# Shaping a minibinder against a putative phage endonuclease

A tyrosine that offers a partner both its aromatic ring and its strand backbone is the landmark of this site on a putative endonuclease from Tequintavirus. Around it lie further tyrosines and loops rich in lysine and arginine. Every structure and binding effect described here was computed, and none was measured.

Target sequence: MGKYKEMDYDLFNHYFYYDETSKTSLRWKVNKGRVRKDTVAGTYYSQGYYIVRLNKECYLVHRVVWLLLHGEIDSNLMIDHIDRNKLNNKGDNLRQVTQAENNKNRPSQYKKKVN

Starting binder, 89 residues: QEEDLSDEEYEEAFERARTVDEFVAVVRRYVRQHPEATTTPSGRARFAAFIGGDGMAGIADEEDVERVAAAIGMTADEFQELFLEEYPL

Backbone model:
Amino acid sequence: MGKYKEMDYDLFNHYFYYDETSKTSLRWKVNKGRVRKDTVAGTYYSQGYYIVRLNKECYLVHRVVWLLLHGEIDSNLMIDHIDRNKLNNKGDNLRQVTQAENNKNRPSQYKKKVN
Amino acid sequence: QEEDLSDEEYEEAFERARTVDEFVAVVRRYVRQHPEATTTPSGRARFAAFIGGDGMAGIADEEDVERVAAAIGMTADEFQELFLEEYPL
Repeated sequence: MGKYKEMDYDLFNHYFYYDETSKTSLRWKVNKGRVRKDTVAGTYYSQGYYIVRLNKECYLVHRVVWLLLHGEIDSNLMIDHIDRNKLNNKGDNLRQVTQAENNKNRPSQYKKKVN
Repeated sequence: QEEDLSDEEYEEAFERARTVDEFVAVVRRYVRQHPEATTTPSGRARFAAFIGGDGMAGIADEEDVERVAAAIGMTADEFQELFLEEYPL
């Protein structure tokens, strides 16, 4: 498994859609339990992110947004917020980091040694 | 006189709560009947399953999360840690 949970596009595309007018940039596509279609998806998480629950699993909203906009997501790579506001999940504020950038940000690679 | 509810009856009660106030009322009732919901690992896991599935759906605002947490004597951070123990990111 990669650094992040695997996410199936068809599953997430069934339950969610991207919408810039949502404060989280995410809305529910279908009714589900208490959830009503077209309402805001995701909950504020005190670590400065939005998170959403689906089928007893918890997901970062910006990764869901990336998946929906691009059709796929690499479970080994971070999705960064360009403006550094982790609550701003608009598509033009998100970028998937390069493998090199991702390797640099892993805990054991902040200073490269002669290998 | 309020009788203890079954797990199935709590699932229905959480699903039928339309407002944050109604949701909080069901949370308070559950924790009153199940004092282990906030104190033991298994109690917290069971509680998280009731409120963490579709139960917290539609409760997006920080203030609402704080109100739910406060109803059971927790900060928002403590309450969300309970979720992440059961449903890690």

That tyrosine is the target's Y44. In the starting model, binder A60 paired with its backbone and E62 rested against it. Nearby, binder D61 formed a salt bridge with target K23, helix 6 lay along target Y45 and S46, and the terminal L89 sat among target Y45, I51, C58 and Y59. Each trial altered the best design so far, called the current lead, and was compared with it.

## 1. A49S

A49S appeared, in the model, to have no real effect on binding. Neither alanine nor serine at this helix 4 position made lasting contact with the target. Binder M56 gained contact with target T43, and F83 and L84 with target C58, but without a net benefit. The starting design remained the current lead.

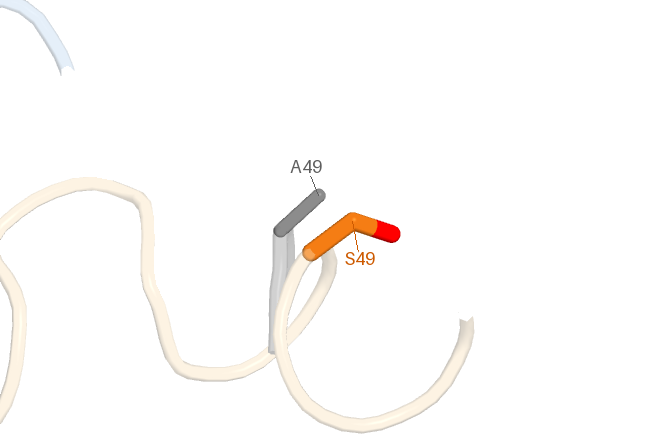
A49S, with no target residue near enough to draw; in the close-ups, old side chains are gray, new ones orange and target residues blue. The close-ups each come from a single predicted structure, whose polar contacts are dashed; a bond that most other predictions lack is treated as absent in the text.

## 2. G58P and D77N

The binder with G58P and D77N was predicted to bind less avidly than the current lead, and was dropped. No reliable arrangement of the complex emerged. Binder G58, in a loop, had made no stable contact, while D77 in helix 6 had hydrogen-bonded to target S46. Proline may have constrained the loop, or losing the charge may have weakened that bond.

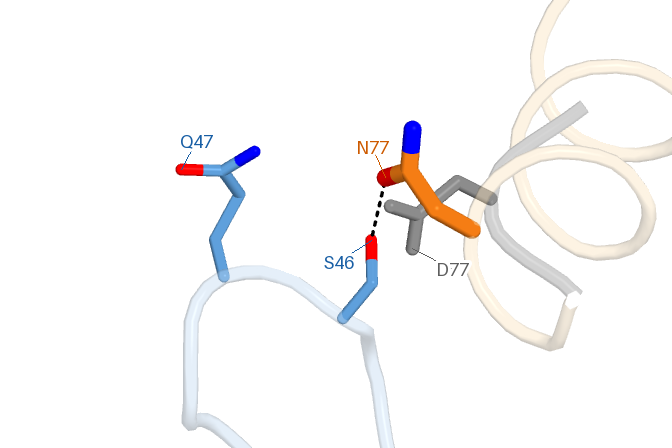
D77N beside target S46 and Q47.

## 3. E15S

With E15S present, the binder's predicted hold stayed about the same. In helix 1, glutamate had rested against target G33; serine met neighbouring R34 instead, and binder A57 lost touch with target V35. The negative charge therefore seemed dispensable here. The change was not kept.

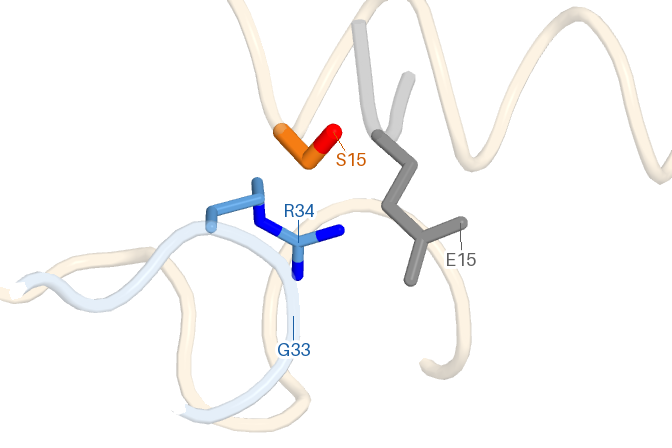
E15S with target G33 and R34.

## 4. G53Q and A60T

G53Q and A60T made for a better binder in the prediction, and became part of the current lead. Both lay in the loop after helix 4. Binder G53 had only grazed target R53, and glutamine extended that light contact to target K32, N55 and K56. Threonine preserved the backbone pairing with target Y44 and added contact with K23. That added contact was a plausible benefit, although neither change was tested alone.

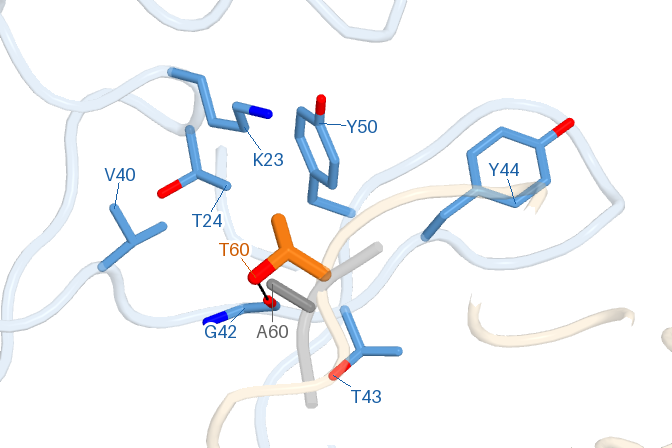
A60T among target K23, T24, V40, G42, T43, Y44 and Y50.

## 5. E15Q and M56Q

E15Q and M56Q together appeared to improve predicted binding, and both were carried forward. Binder residue 15 moved from target G33 to R34. In the loop, M56 had lain against target T43 and made a backbone hydrogen bond to it, whereas glutamine merely brushed R34 and V35.

Target R34 also gained a salt bridge with binder E11 and contacts with F14 and Q53. This gathering around the arginine may have outweighed the loss at T43. Serine 15 had reached R34 without benefit, so that contact alone was an unlikely explanation.

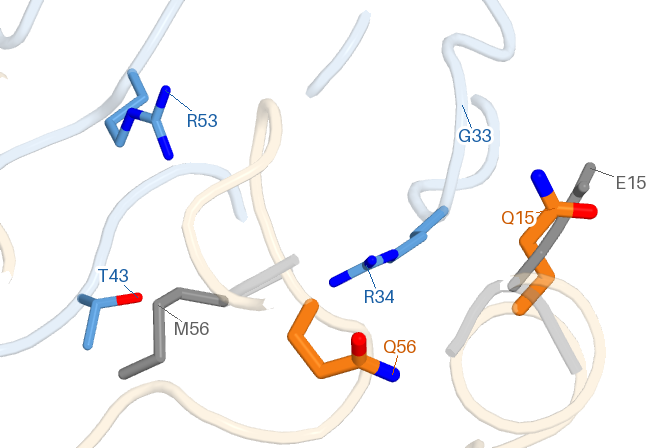
M56Q and E15Q with target G33, R34, T43 and R53.

## 6. F14Q and L89M

The binder carrying F14Q and L89M was expected to bind far less avidly, and was discarded. The model could not place it with confidence. Binder F14 in helix 1 had lain against target R34, and L89 had nestled among target Y45, I51, C58, Y59 and L60. Glutamine removed a ring suited to arginine's flat face, while methionine exchanged a branched side chain for a more flexible one. Either could have been costly.

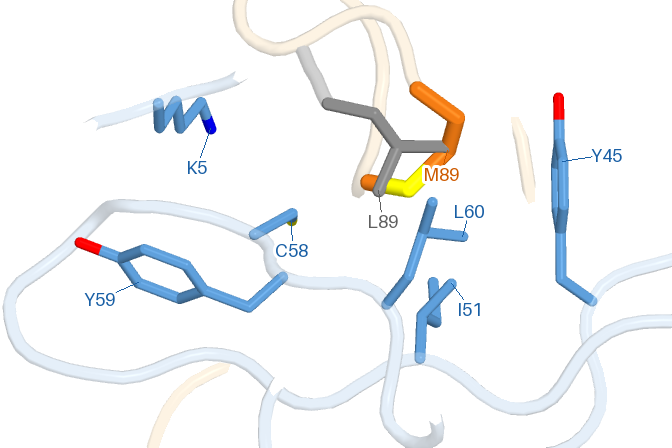
L89M with target K5, Y45, I51, C58, Y59 and L60.

## 7. L84V and L89S

Once L84V and L89S were introduced, the predicted hold loosened sharply, and the pair was rejected. No dependable bound structure resulted. Binder L84 in helix 6 had touched target Y45, part of the patch that also received L89. Shortening one leucine and making the other small and polar probably left this hydrophobic surface poorly covered.

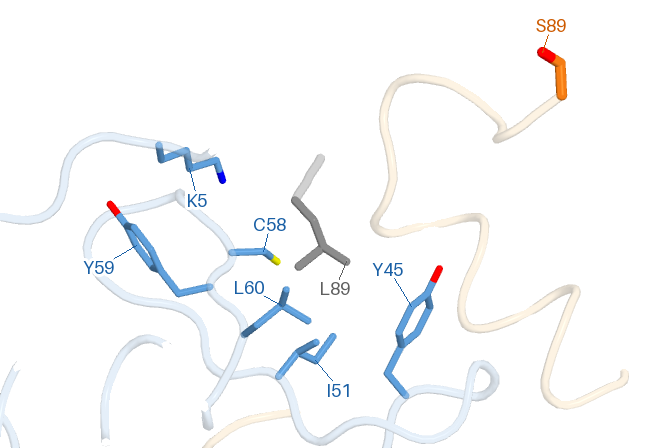
L89S, laid onto the earlier design's pose, with target K5, Y45, I51, C58, Y59 and L60.

## 8. T60F and V65F

T60F and V65F made for a much worse binder by prediction, and were not kept. The binder's position became uncertain. Its T60 had touched target K23 and paired with the Y44 backbone, while V65 in helix 5 had skimmed target T43 and Y44. Bulky rings may have crowded a region where the backbones needed to approach closely.

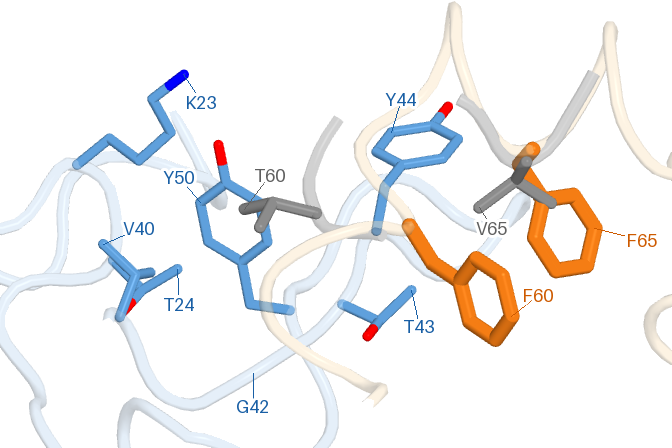
T60F and V65F, laid onto the earlier design's pose, with target K23, T24, V40, G42, T43, Y44 and Y50.

## 9. T60M and D77E

T60M and D77E appeared to impair predicted binding severely, so the current lead stood. Methionine retained the backbone pairing with target Y44 but lost K23. The longer glutamate gave up aspartate's hydrogen bond to target S46, only glancing off S46 and Q47. Binder I59 picked up target K23 and V40 but lost its bond to T43, and binder F14 left target R34. Side-chain length may have mattered at either changed position.

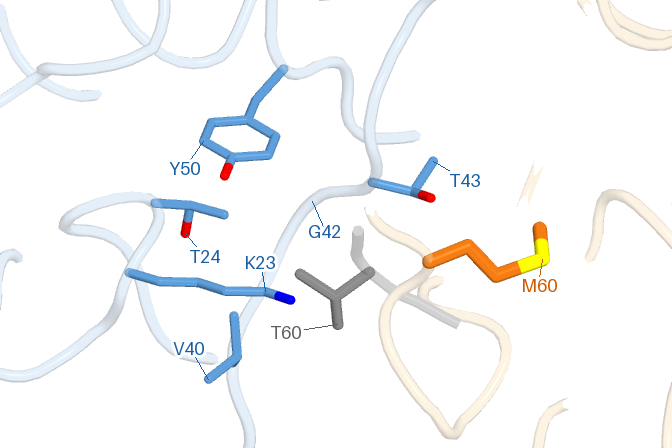
T60M with target K23, T24, V40, G42, T43 and Y50.

## 10. F83D

The binder with F83D was predicted to bind far less avidly, and was set aside. It had no trustworthy placement on the target. Binder F83 in helix 6 had made no persistent contact, so lost contacts did not explain the result. It did sit near target I51 and C58, and a charge there may have been poorly accommodated or may have unsettled the binder's helix.

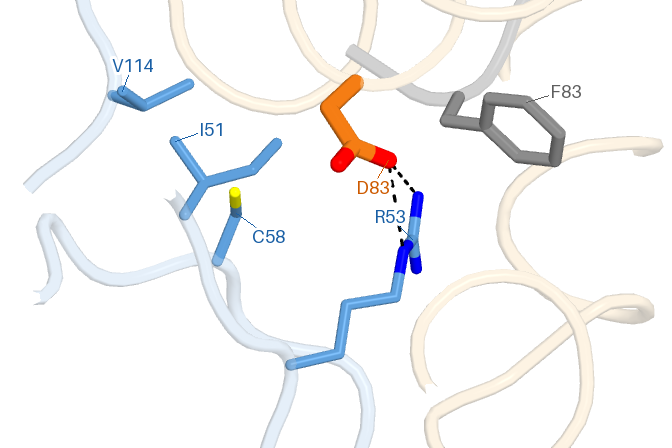
F83D near target I51, R53, C58 and V114.

## 11. F14M and F50L

With F14M and F50L in place, the modelled hold loosened, and neither was retained. Methionine 14 made only faint contact with target R34, and leucine 50 in helix 4 lost the backbone hydrogen bond that F50 had made to it. Binder E11 and Q53 also left R34, and Q80 lost a bond to target S46. One or both phenylalanines may have helped organize the binder around the arginine.

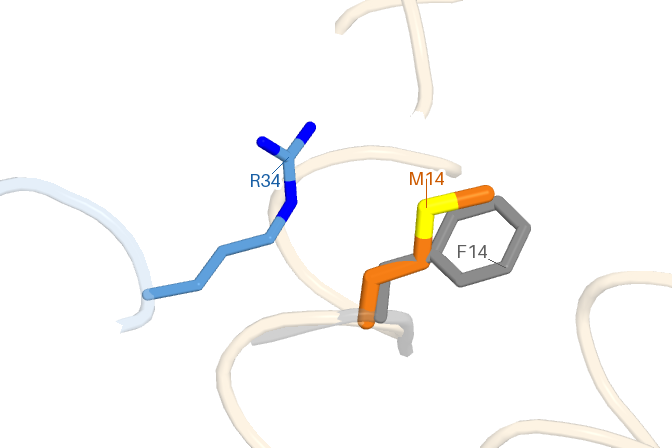
F14M beside target R34.

## 12. L84W

L84W made for a far worse binder in the calculation, and was discarded. Leucine had rested on target Y45; tryptophan met I51 and C58 instead, and the whole binder shifted. Binder A57 reached target R34, but Q53 lost it, Q80 lost a bond to target S46, and Y87 left target R53. The large ring apparently fitted only by displacing its neighbours.

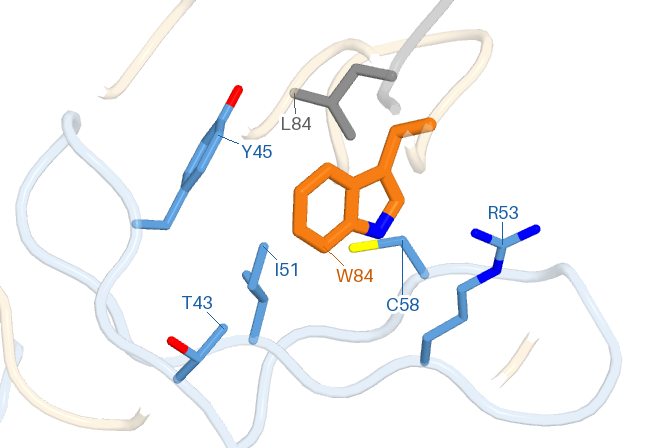
L84W with target T43, Y45, I51, R53 and C58.

## 13. D61K

D61K appeared to weaken predicted binding greatly, and was rejected. The loop aspartate had formed a salt bridge with target K23, whereas lysine only brushed target Y44. Backbone pairing with Y44 passed from binder T60 to I59, binder V65 moved against Y44, and binder F14 and Q53 lost target R34. Replacing attraction to K23 with a like charge was the likeliest cause.

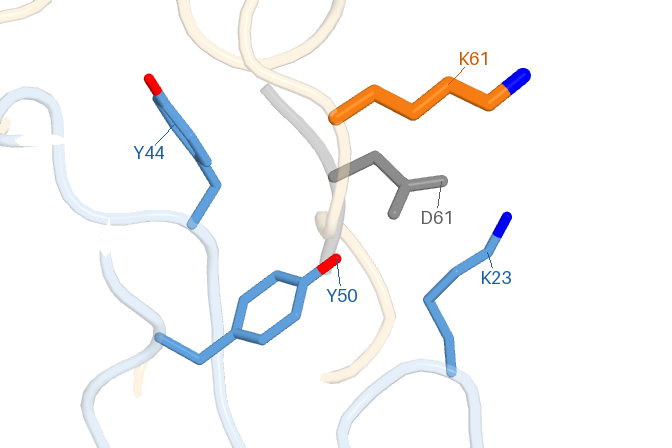
D61K with target K23, Y44 and Y50.

## 14. L82A

The binder with L82A was expected to bind more avidly, and became the current lead. Neither side chain at this helix 6 position held a contact with the target. Elsewhere, binder Q15 gained target G33, binder Q53 traded target R34 for T43, and binder D54 made a backbone hydrogen bond to target W28. The benefit was presumably indirect, perhaps through a resettling of the binder's helices.

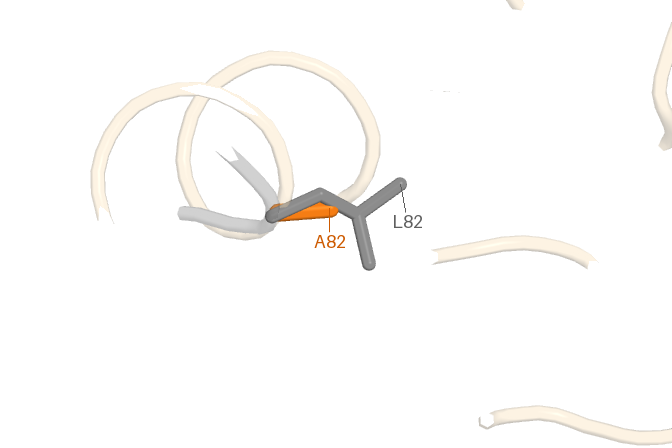
L82A, with no target residue close enough to draw.

## 15. I59L

With I59L present, the predicted hold tightened, and the change was adopted. Isoleucine's backbone had bonded to target T43; leucine's paired with the backbone of Y44. Binder Q15 exchanged target G33 for R36, and binder Q53 left target T43 to lie against and hydrogen-bond to target R53. Binder E11 lost its salt bridge to target R34. Leucine branches farther from the backbone, which may have let the loop settle better along the strand.

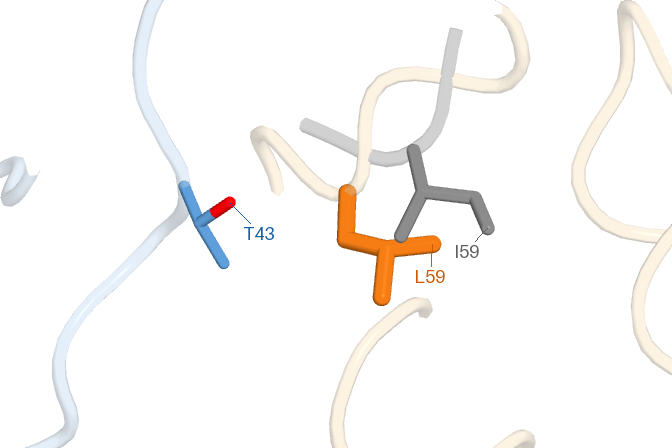
I59L beside target T43.

## 16. G55W and T60K

G55W and T60K made for a much poorer predicted binder, and were dropped. No convincing complex was obtained. Binder G55 had lightly touched target R34 and V35, while T60 by then contacted target K23 and Y50, with a backbone hydrogen bond to the latter. Tryptophan may have obstructed the loop's turn, and lysine brought length and positive charge near K23.

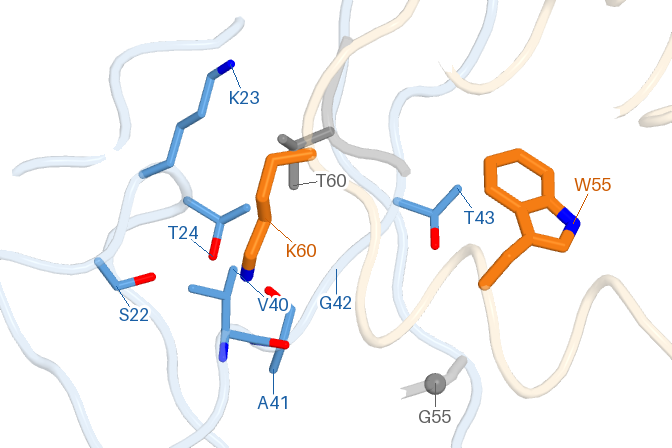
T60K and G55W, laid onto the earlier design's pose, with target S22, K23, T24, V40, A41, G42 and T43.

## 17. E62R

E62R appeared to impair binding in the model, and was not kept. Both side chains at this helix 5 position rested against target Y44. Binder E11 regained its salt bridge with target R34, while Q15 lost target R36. These contacts did not clearly explain the decline, though added positive charge may have suited this basic site poorly.

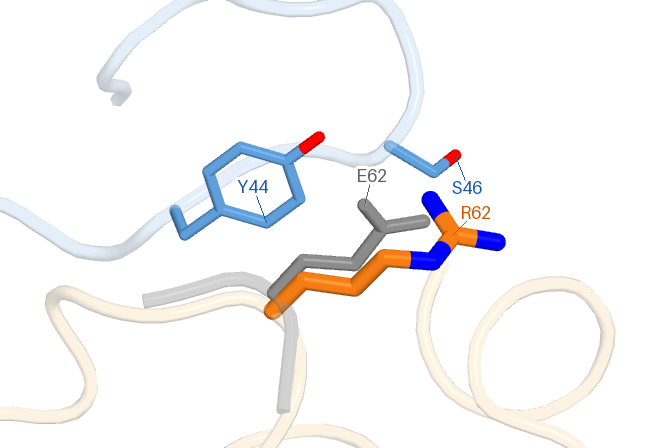
E62R with target Y44 and S46.

## What this target wants from a binder

The best design was the one from trial 15, carrying E15Q, G53Q, M56Q, I59L, A60T and L82A. It was predicted to bind far better than the start, with a confidently modelled interface.

Final binder: QEEDLSDEEYEEAFQRARTVDEFVAVVRRYVRQHPEATTTPSGRARFAAFIGQDGQAGLTDEEDVERVAAAIGMTADEFQEAFLEEYPL

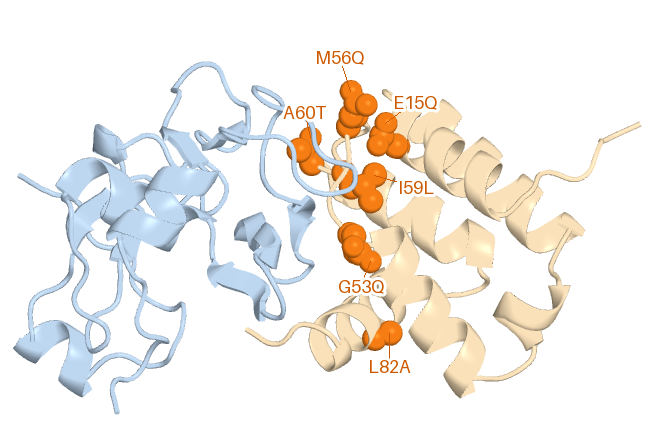
The final complex, with the target pale blue, the binder pale orange and side chains that differ from the start as orange spheres.

The predictions favored a close-fitting loop along target Y44: leucine at binder position 59 with its backbone paired to the strand, compact threonine at 60, and aspartate at 61 opposite target K23. Glutamate was preferred to arginine at 62.

They also favored hydrophobic cover for target Y45, C58, Y59 and L60, supplied by binder F83, L84 and L89. Beside this patch, binder D77 and Q80 hydrogen-bonded to target S46, and Y87 and P88 extended the interface. Target R34 was held by the ring of binder F14 and the backbones of F50 and I51, while binder glutamines 15, 53 and 56 met target R36 and R53. Away from the contact surface, alanine was preferred to leucine at binder position 82.

The clearest things to avoid, by prediction, were positive charge at binder positions 61 and 62, aspartate at 83 and tryptophan at 84. Designs with a larger residue at 60, or with F14, D77 or L89 replaced, also fared worse, but always carried a second change, so those cautions were less certain.